The target was the glucose-like IIB component of a bacterial phosphotransferase system (PTS), which couples sugar uptake to phosphorylation. The binder was an antibody Fv, numbered sequentially along its heavy and light chains.

Target sequence: MNYESLAETILHFIGGKENVKEITYCATRLRFTLVDDSKANTATLNATKGVKGVLCRGGQYQIVIGWDVGNVYKEIIRIGNFDAVNWFQ

Starting design: VH: EVQLQQSGAELVKPGASVKLSCTASGFTVTDFSMHWVKQRPEQGLEWIGRIFASLGTIKYDPKFQGKATITADTSSNAAYLQLSSLTSEDTAVYFCARDDNLGEYWGQGTLVTVSS VL: DIVLTQSPASLAVSLGQRATISCRASESLDQGGIDELHWYQQKPGQPPKLLIYRASNLDSGIPTRFSGSGSRTDFTLTINPVEADDVATYYCQQDVSYSYAFGGGTKLEIK

A model of the two together, with the target as the first chain:
Amino acid sequence: MNYESLAETILHFIGGKENVKEITYCATRLRFTLVDDSKANTATLNATKGVKGVLCRGGQYQIVIGWDVGNVYKEIIRIGNFDAVNWFQ
Amino acid sequence: EVQLQQSGAELVKPGASVKLSCTASGFTVTDFSMHWVKQRPEQGLEWIGRIFASLGTIKYDPKFQGKATITADTSSNAAYLQLSSLTSEDTAVYFCARDDNLGEYWGQGTLVTVSS
Amino acid sequence: DIVLTQSPASLAVSLGQRATISCRASESLDQGGIDELHWYQQKPGQPPKLLIYRASNLDSGIPTRFSGSGSRTDFTLTINPVEADDVATYYCQQDVSYSYAFGGGTKLEIK
Repeated sequence: MNYESLAETILHFIGGKENVKEITYCATRLRFTLVDDSKANTATLNATKGVKGVLCRGGQYQIVIGWDVGNVYKEIIRIGNFDAVNWFQ
Repeated sequence: EVQLQQSGAELVKPGASVKLSCTASGFTVTDFSMHWVKQRPEQGLEWIGRIFASLGTIKYDPKFQGKATITADTSSNAAYLQLSSLTSEDTAVYFCARDDNLGEYWGQGTLVTVSS
Repeated sequence: DIVLTQSPASLAVSLGQRATISCRASESLDQGGIDELHWYQQKPGQPPKLLIYRASNLDSGIPTRFSGSGSRTDFTLTINPVEADDVATYYCQQDVSYSYAFGGGTKLEIK
């Protein structure tokens, strides 16, 4: 169990790579804009070790991680091959 | 309930291949990280590798690259470990496990004996 | 690759006493302020069982007499008090940077 494992779980249970329009993060939260909010499994995400909460607010699907959110974000970007933020480029 | 049922003991000859199965119940095997672990008689645990099939991620310990092939299949709801070019060093119990941020579950282990 | 070294290889402890098991890593296991070091118990003829994740967090259903401490490269599993049910081999395990590895194990016996 590590940041890769947490990122995989999050990415799968928000509906997979194809369900993500946009991803960003703040100090403690991942912030997703999803293609179809109904594909996200909120109950499973709330039960996930390392997830402190899940909420929908302001048109975003938000996952509360904590101070280590940046590490989870980087793994999600790598695993999902997203172009939103490429911290190596 | 979540369970992992592994295939039965194997007695195989050196140079052959064997394919072990790990069938999941209570969850879909491709939705989680599935691991394989080797334990030789009276020895410690060695991680072989893992697969998260729905995301297309697979990793091996360098010791097992070329020796082990891990797959998973939705239709059978099983993960598989194939071992090639068997030698006496491959005689061990092989465990499958689901180990992630939602839980930890282990199969009962499969004994593989490589004997001429 | 990160090497985990456990000590001692075996340990005999009287019932009711404290058992202390060490795990030392060749590189820091800290990932973003969190140590990715986990402890497993394995009883003869059984698969391993997770006790502690991320250095100090008890897994669900694990008795509070198990505790984990340490950081970066030096980690300790403590069993206090030791009970007869604790006869097992204990493994540390790390999964930093996509590299999963187990320590060599520590066999606990009751003397």

The site began at the target's N-terminal M1 and N2 and ran along the helix from Y3 to F13, which presented the acidic E4 and E8 as well as H12. It also took in target residues T44 and A47 to G50, and a region including W67, N71, R78 and I79.

All structures and effects described here came from computational modelling, not from measurement. Each design was built on, and compared with, the best one so far, called the reference.

## Design 1

The first design combined heavy F32V, heavy N101Y and light Y53S. Heavy F32 had rested against target F13, and light Y53 against target M1 and K49. Heavy N101, in CDR-H3, had hydrogen-bonded to target S5 and the backbones of L6 and K49.

Predicted affinity fell sharply. The complex could not be modelled with confidence, and no single substitution could be blamed.

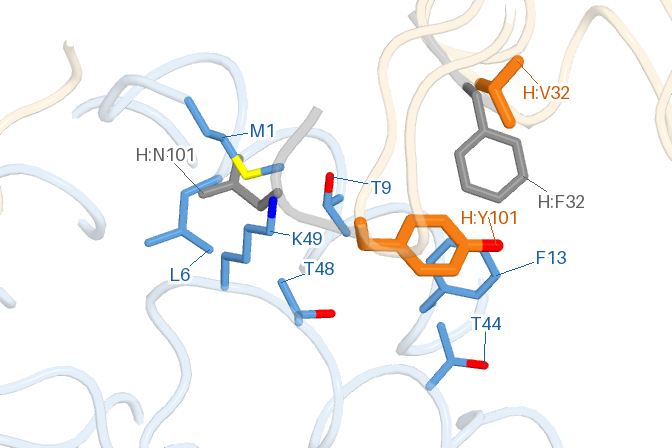
Heavy N101Y and F32V near target M1, L6, F13 and K49, with old side chains in gray, new ones in orange and target residues in blue. Each close-up shows one of several predicted models, with close polar atoms joined by dashes; the text goes by what most predictions agree on, which may be fewer bonds.

## Design 2

Heavy D99I replaced a CDR-H3 aspartate that only grazed target S5.

Predicted binding was improved, and this design became the reference. The isoleucine made no lasting contact with the target, so the contacts offered no direct explanation. Removing a negative charge near an acidic helix may have helped, or the loop may have settled differently.

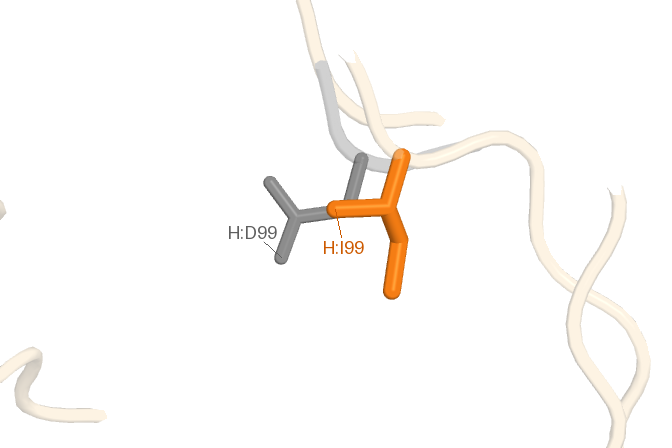
Heavy D99I, with no target residue close enough to be drawn.

## Design 3

Heavy L102M altered a CDR-H3 leucine nestled among target T9, F13, T44, A47 and T48.

The design was expected to be a weaker binder. Methionine touched only target T44 and T48, suggesting that branched leucine filled this largely nonpolar patch better than a slender, flexible chain.

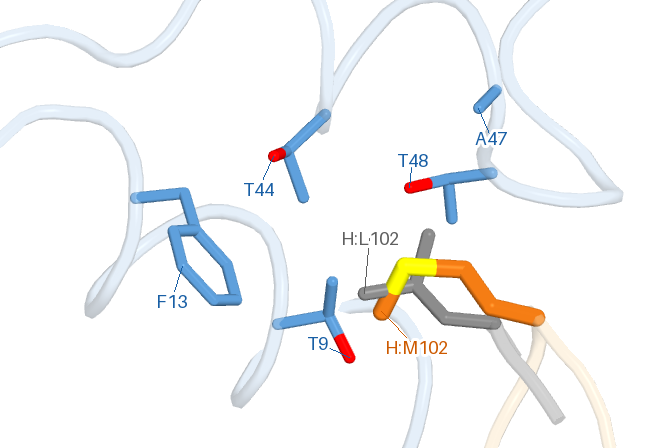
Heavy L102M among target T9, F13, T44, A47 and T48.

## Design 4

Heavy R50S removed a CDR-H2 arginine that formed salt bridges with target E4 and E8.

Predicted binding was essentially unchanged, and the reference kept its arginine. Serine did not engage the target, but heavy D31 and S54 gained hydrogen bonds to target H12. These may have compensated, or the salt bridges may have been worth little after the cost of shedding water.

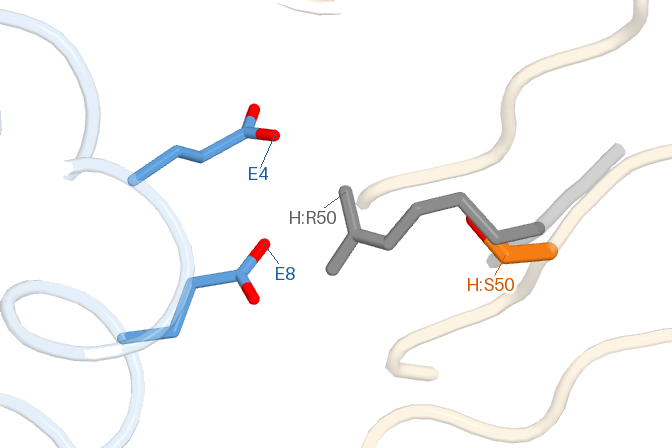
Heavy R50S beside target E4 and E8.

## Design 5

Heavy R50E reversed the charge of the same arginine facing target E4 and E8.

This design ranked far lower, and no reliable bound arrangement emerged. Since neutral serine had been tolerated, the likely cause was repulsion between the new glutamate and the target's glutamates.

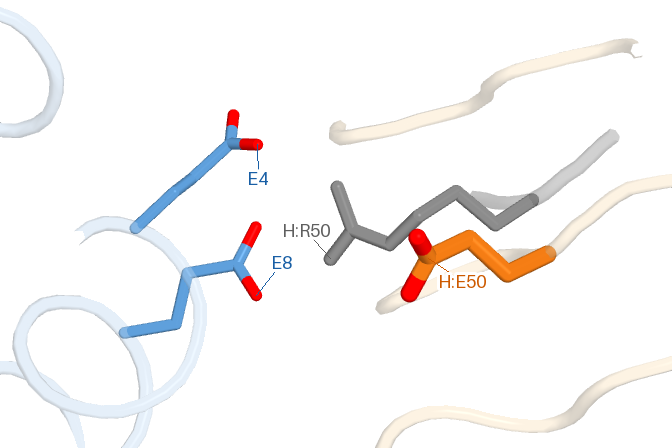
Heavy R50E next to target E4 and E8.

## Design 6

Heavy N101W introduced a large aromatic side chain where asparagine had lain against target M1, L6, T48 and K49 and hydrogen-bonded to S5.

Predicted affinity rose, making this the new reference. Tryptophan contacted target M1, N2, S5, L6, K49 and G50. It retained hydrogen bonds to target S5 and the K49 backbone, and added one to the N2 backbone. The indole probably suited this pocket by offering both a broad surface and a hydrogen-bond donor.

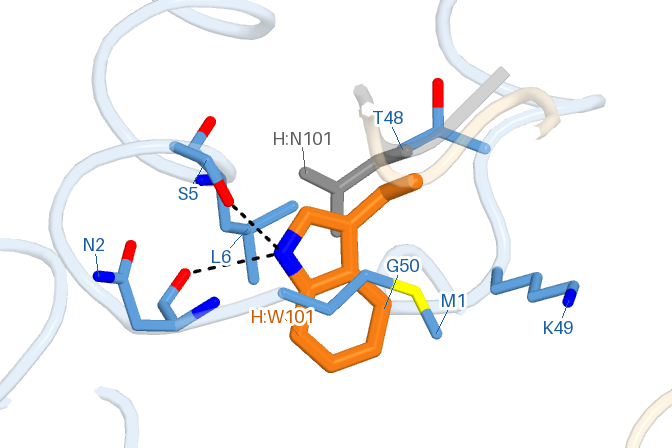
Heavy N101W among target M1, N2, S5, L6, K49 and G50.

## Design 7

Heavy S33I, heavy L102P and light Q31N were made together. Heavy S33 had brushed target E8, heavy L102 had covered target T44, A47 and T48, and light Q31 had leaned on target Y3.

The combination was predicted to weaken binding greatly. The binder shifted, and the proline lost hold of the target, although heavy I33 reached target S5 and light N31 hydrogen-bonded to target Y3. Losing the leucine was a plausible cause, given design 3, but was not isolated here.

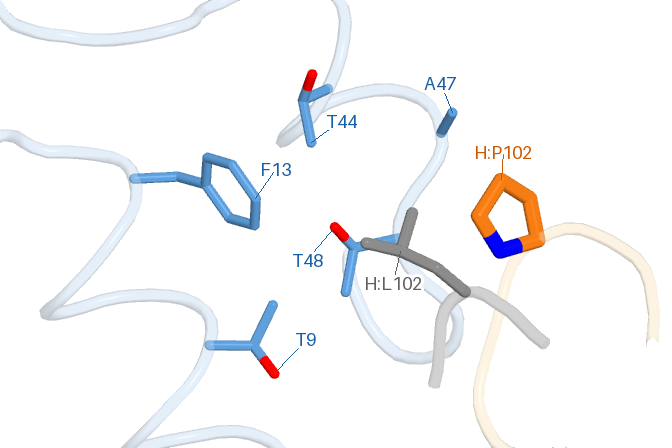
Heavy L102P near target T44, A47 and T48.

## Design 8

Heavy F52I exchanged a CDR-H2 ring that lay against target E8 and H12 for a branched aliphatic side chain.

Predicted binding was greatly reduced. Isoleucine still touched target E8 but not H12, and heavy D31 lost its hydrogen bond to that histidine. The flat ring apparently supported contacts around target H12 in a way that hydrophobicity alone could not.

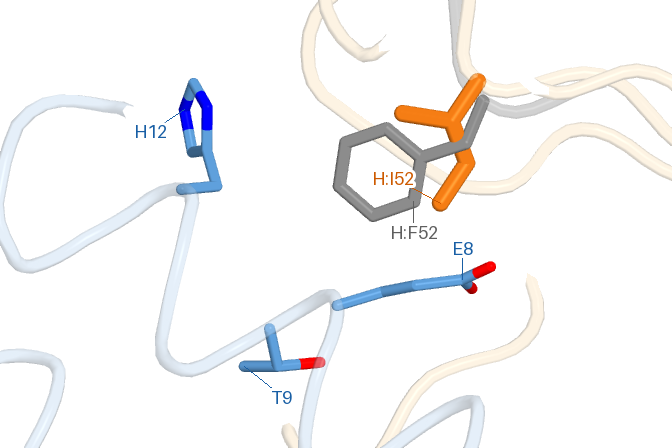
Heavy F52I beside target E8, T9 and H12.

## Design 9

Heavy W101S put a small polar residue in place of the tryptophan spanning target M1, N2, S5, L6, K49 and G50.

The design ranked lower. Serine hydrogen-bonded to target S5 and the backbones of L6 and K49, but no longer covered M1, N2 or G50. Hydrogen bonds alone seemed unable to make up for the lost surface.

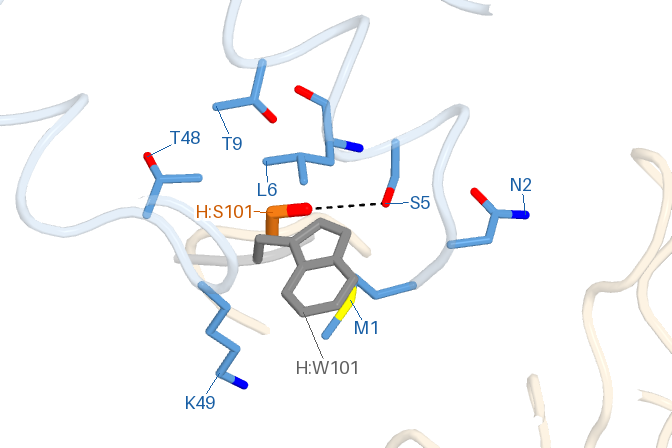
Heavy W101S near target M1, N2, S5, L6 and K49.

## Design 10

This design combined heavy W101F, light G32M and light Y53W. Heavy W101 had occupied the pocket between target M1 and K49, the backbone of light G32 had hydrogen-bonded to target N71, and the framework residue light Y53 had touched target M1.

Predicted affinity fell. Phenylalanine preserved much of the packing but lacked the hydrogen bonds to target N2 and S5. Light M32 only skimmed target N71, while light W53 added contact with target K49. Any of the lost hydrogen bonds could have contributed.

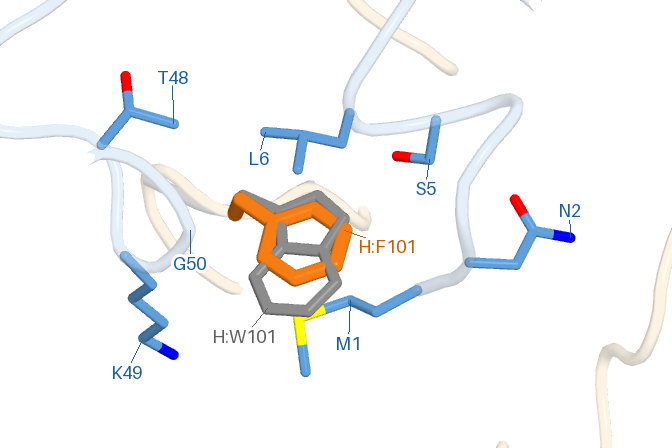
Heavy W101F among target M1, N2, S5, L6 and K49.

## Design 11

Heavy D31P was combined with light H38S and Y98H. Heavy D31 had hydrogen-bonded to target H12, and light H38 had been in marginal contact with target M1. Light Y98, in CDR-L3, had touched target E4 and hydrogen-bonded to E75 and R78.

The result was expected to be a much weaker binder. Light H98 kept the tyrosine's hydrogen bonds, but heavy P31 touched target H12 without bonding to it, and light S38 lost contact. Proline may also have distorted CDR-H1, though the individual effects could not be separated.

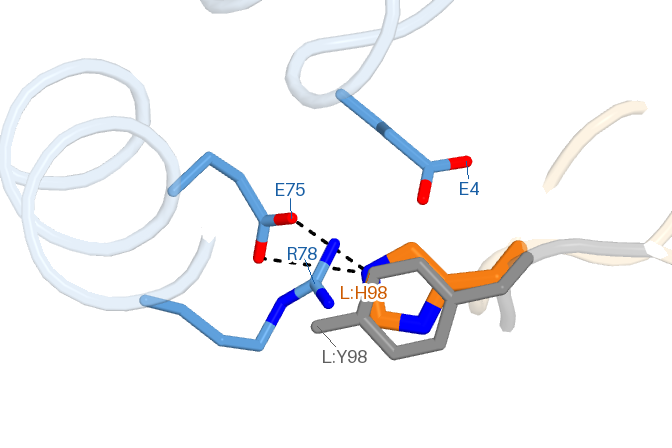
Light Y98H beside target E4, E75 and R78.

## Design 12

Heavy W101P was made with light G32D and Y100R. Heavy W101 had filled its pocket by the target's N-terminus, light G32 had made its backbone bond to target N71, and light Y100 had lightly touched target N2 and S5.

Predicted binding was reduced. Proline kept the backbone bond to target K49 but lost the bonds to N2 and S5. Light D32 hydrogen-bonded to target N71, and light R100 made only glancing contacts. Losing the indole probably contributed, as in design 9.

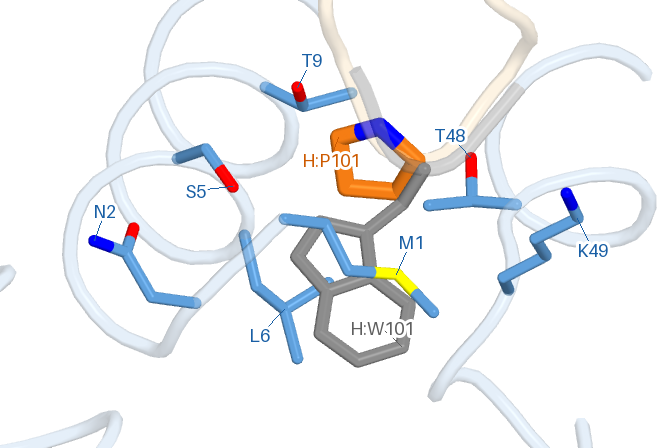
Heavy W101P near target M1, S5, L6, T48 and K49.

## Design 13

The substitutions were heavy S33R, heavy F52W and light Y98L. Heavy S33 had been just within reach of target E8, heavy F52 had rested on target E8 and H12, and light Y98 had contacted target E4, E75 and R78.

The design ranked far lower, even though heavy R33 formed salt bridges with target E4 and E8 and heavy W52 extended to target T9. Light L98 made no stable contact, and heavy D31 and S54 lost their hydrogen bonds to target H12. The bulkier heavy-chain residues may have crowded the helix, but none of the substitutions was tested alone.

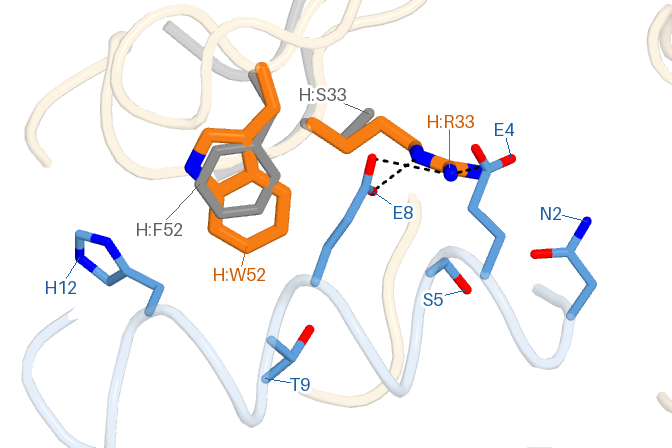
Heavy F52W and S33R along target E4, S5, E8, T9 and H12.

## Design 14

Heavy L55I was combined with light E36D and Y98G. Heavy L55, in CDR-H2, had lain across target E8, L11 and H12. Light E36, in CDR-L1, had touched target N2, and light Y98 had hydrogen-bonded to target E75 and R78.

These substitutions were predicted to strengthen binding, and all were carried into the new reference. Heavy I55 and light D36 kept their predecessors' partners, while light G98 only grazed target N2 and E4. Heavy T57 gained a hydrogen bond to target E8, and light R54 replaced light Q31 against target Y3. A subtle resettling may have explained the gain, which could not be assigned to one substitution.

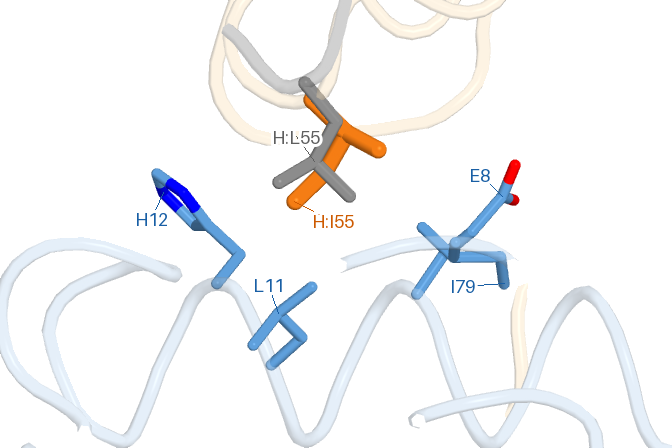
Heavy L55I against target E8, L11 and H12.

## Design 15

Light G98H restored a side chain where glycine had scarcely touched target N2 and E4.

Predicted affinity stayed about the same, and glycine was retained. Histidine only brushed target E4, suggesting that this position contributed little in the current reference.

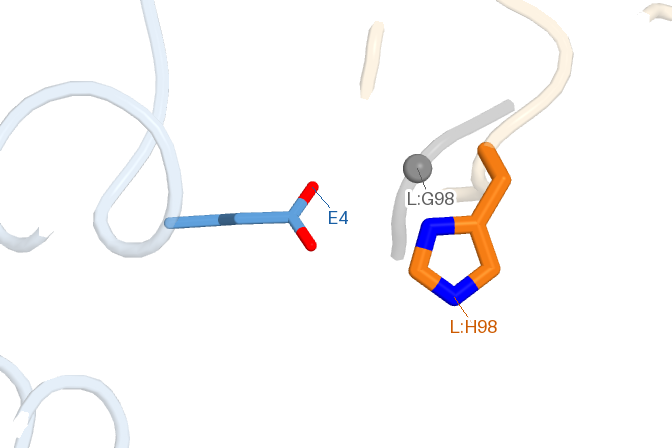
Light G98H near target E4.

## Design 16

Heavy I55Y enlarged the residue lying across target E8, L11 and H12.

Predicted affinity dropped steeply. Tyrosine kept contact with target L11 but left E8 and H12 for K17 and I79, hydrogen-bonding to the K17 backbone. Heavy F52 also lost target H12, and heavy T57 its bond to target E8. The ring was probably too large for a spot that accommodated leucine and isoleucine.

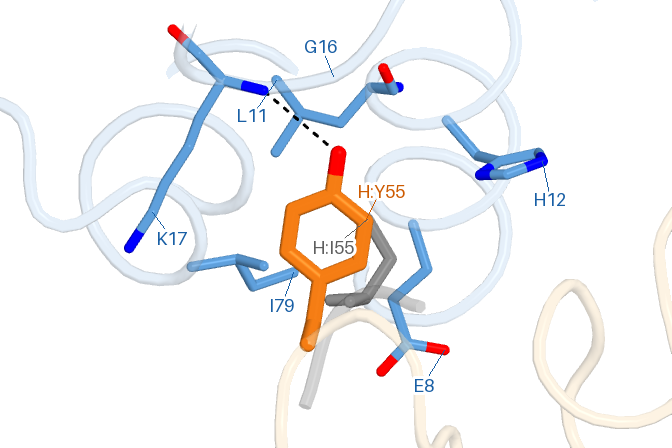
Heavy I55Y near target E8, L11, H12, K17 and I79.

## Design 17

Heavy W101D placed a short acidic side chain where tryptophan had contacted target M1, N2, S5, L6, K49 and G50.

Predicted binding was much reduced. Aspartate hydrogen-bonded to target S5 and the backbones of L6 and K49, but formed no salt bridge with the lysine and lost most of the packing. The light chain also lost contacts with target N2, W67 and N71. Beyond the missing bulk, burying an unpaired charge was probably costly.

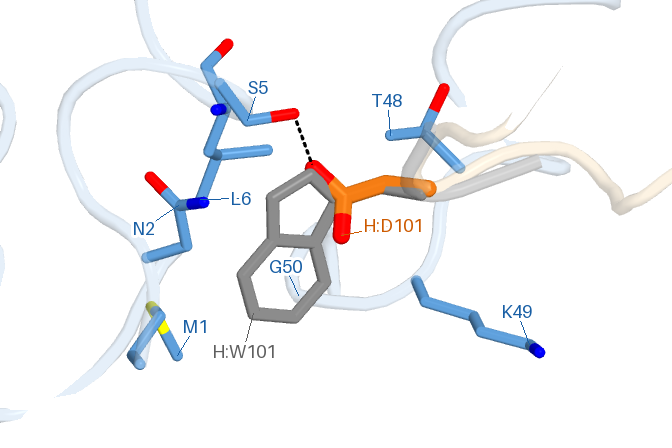
Heavy W101D among target M1, N2, S5, L6 and K49.

## The final design

Design 14 was the best overall. It carried heavy L55I, D99I and N101W with light E36D and Y98G, had a confidently modelled interface, and was expected to be a much stronger binder than the starting design.

Final sequence: VH: EVQLQQSGAELVKPGASVKLSCTASGFTVTDFSMHWVKQRPEQGLEWIGRIFASIGTIKYDPKFQGKATITADTSSNAAYLQLSSLTSEDTAVYFCARIDWLGEYWGQGTLVTVSS VL: DIVLTQSPASLAVSLGQRATISCRASESLDQGGIDDLHWYQQKPGQPPKLLIYRASNLDSGIPTRFSGSGSRTDFTLTINPVEADDVATYYCQQDVSGSYAFGGGTKLEIK

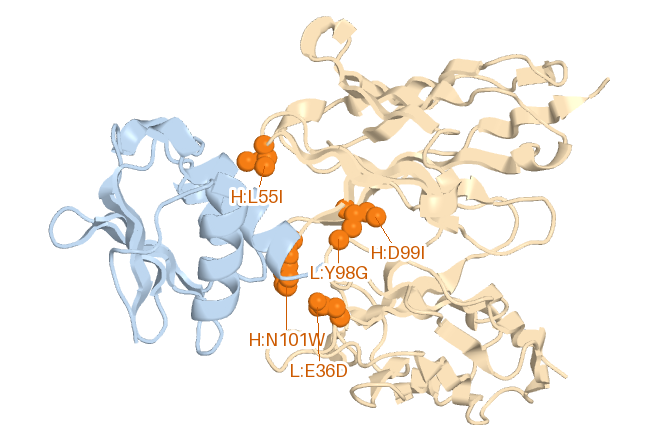
The final complex, with the target in pale blue, the binder in pale orange and side chains differing from the start as orange spheres.

## What the predictions favored

The predictions favored close-fitting side chains in CDR-H3 and CDR-H2. At heavy 101, tryptophan did best, covering the pocket between the target's N-terminus and K49 while making hydrogen bonds. Heavy 102 preferred leucine against target T44, A47 and T48. Around target H12, the preferred residues were phenylalanine at heavy 52 and a compact aliphatic side chain at heavy 55. Heavy 99 did better with isoleucine than aspartate, despite making no steady contact.

Charge complementarity appeared less important than avoiding misplaced acids: heavy 50 accepted arginine or serine opposite target E4 and E8, but not glutamate. The light chain bordered target M1, N2 and Y3, and light 98 needed no side chain. The other choices to avoid, according to the predictions, were serine or aspartate at heavy 101, methionine at heavy 102, isoleucine at heavy 52 and tyrosine at heavy 55.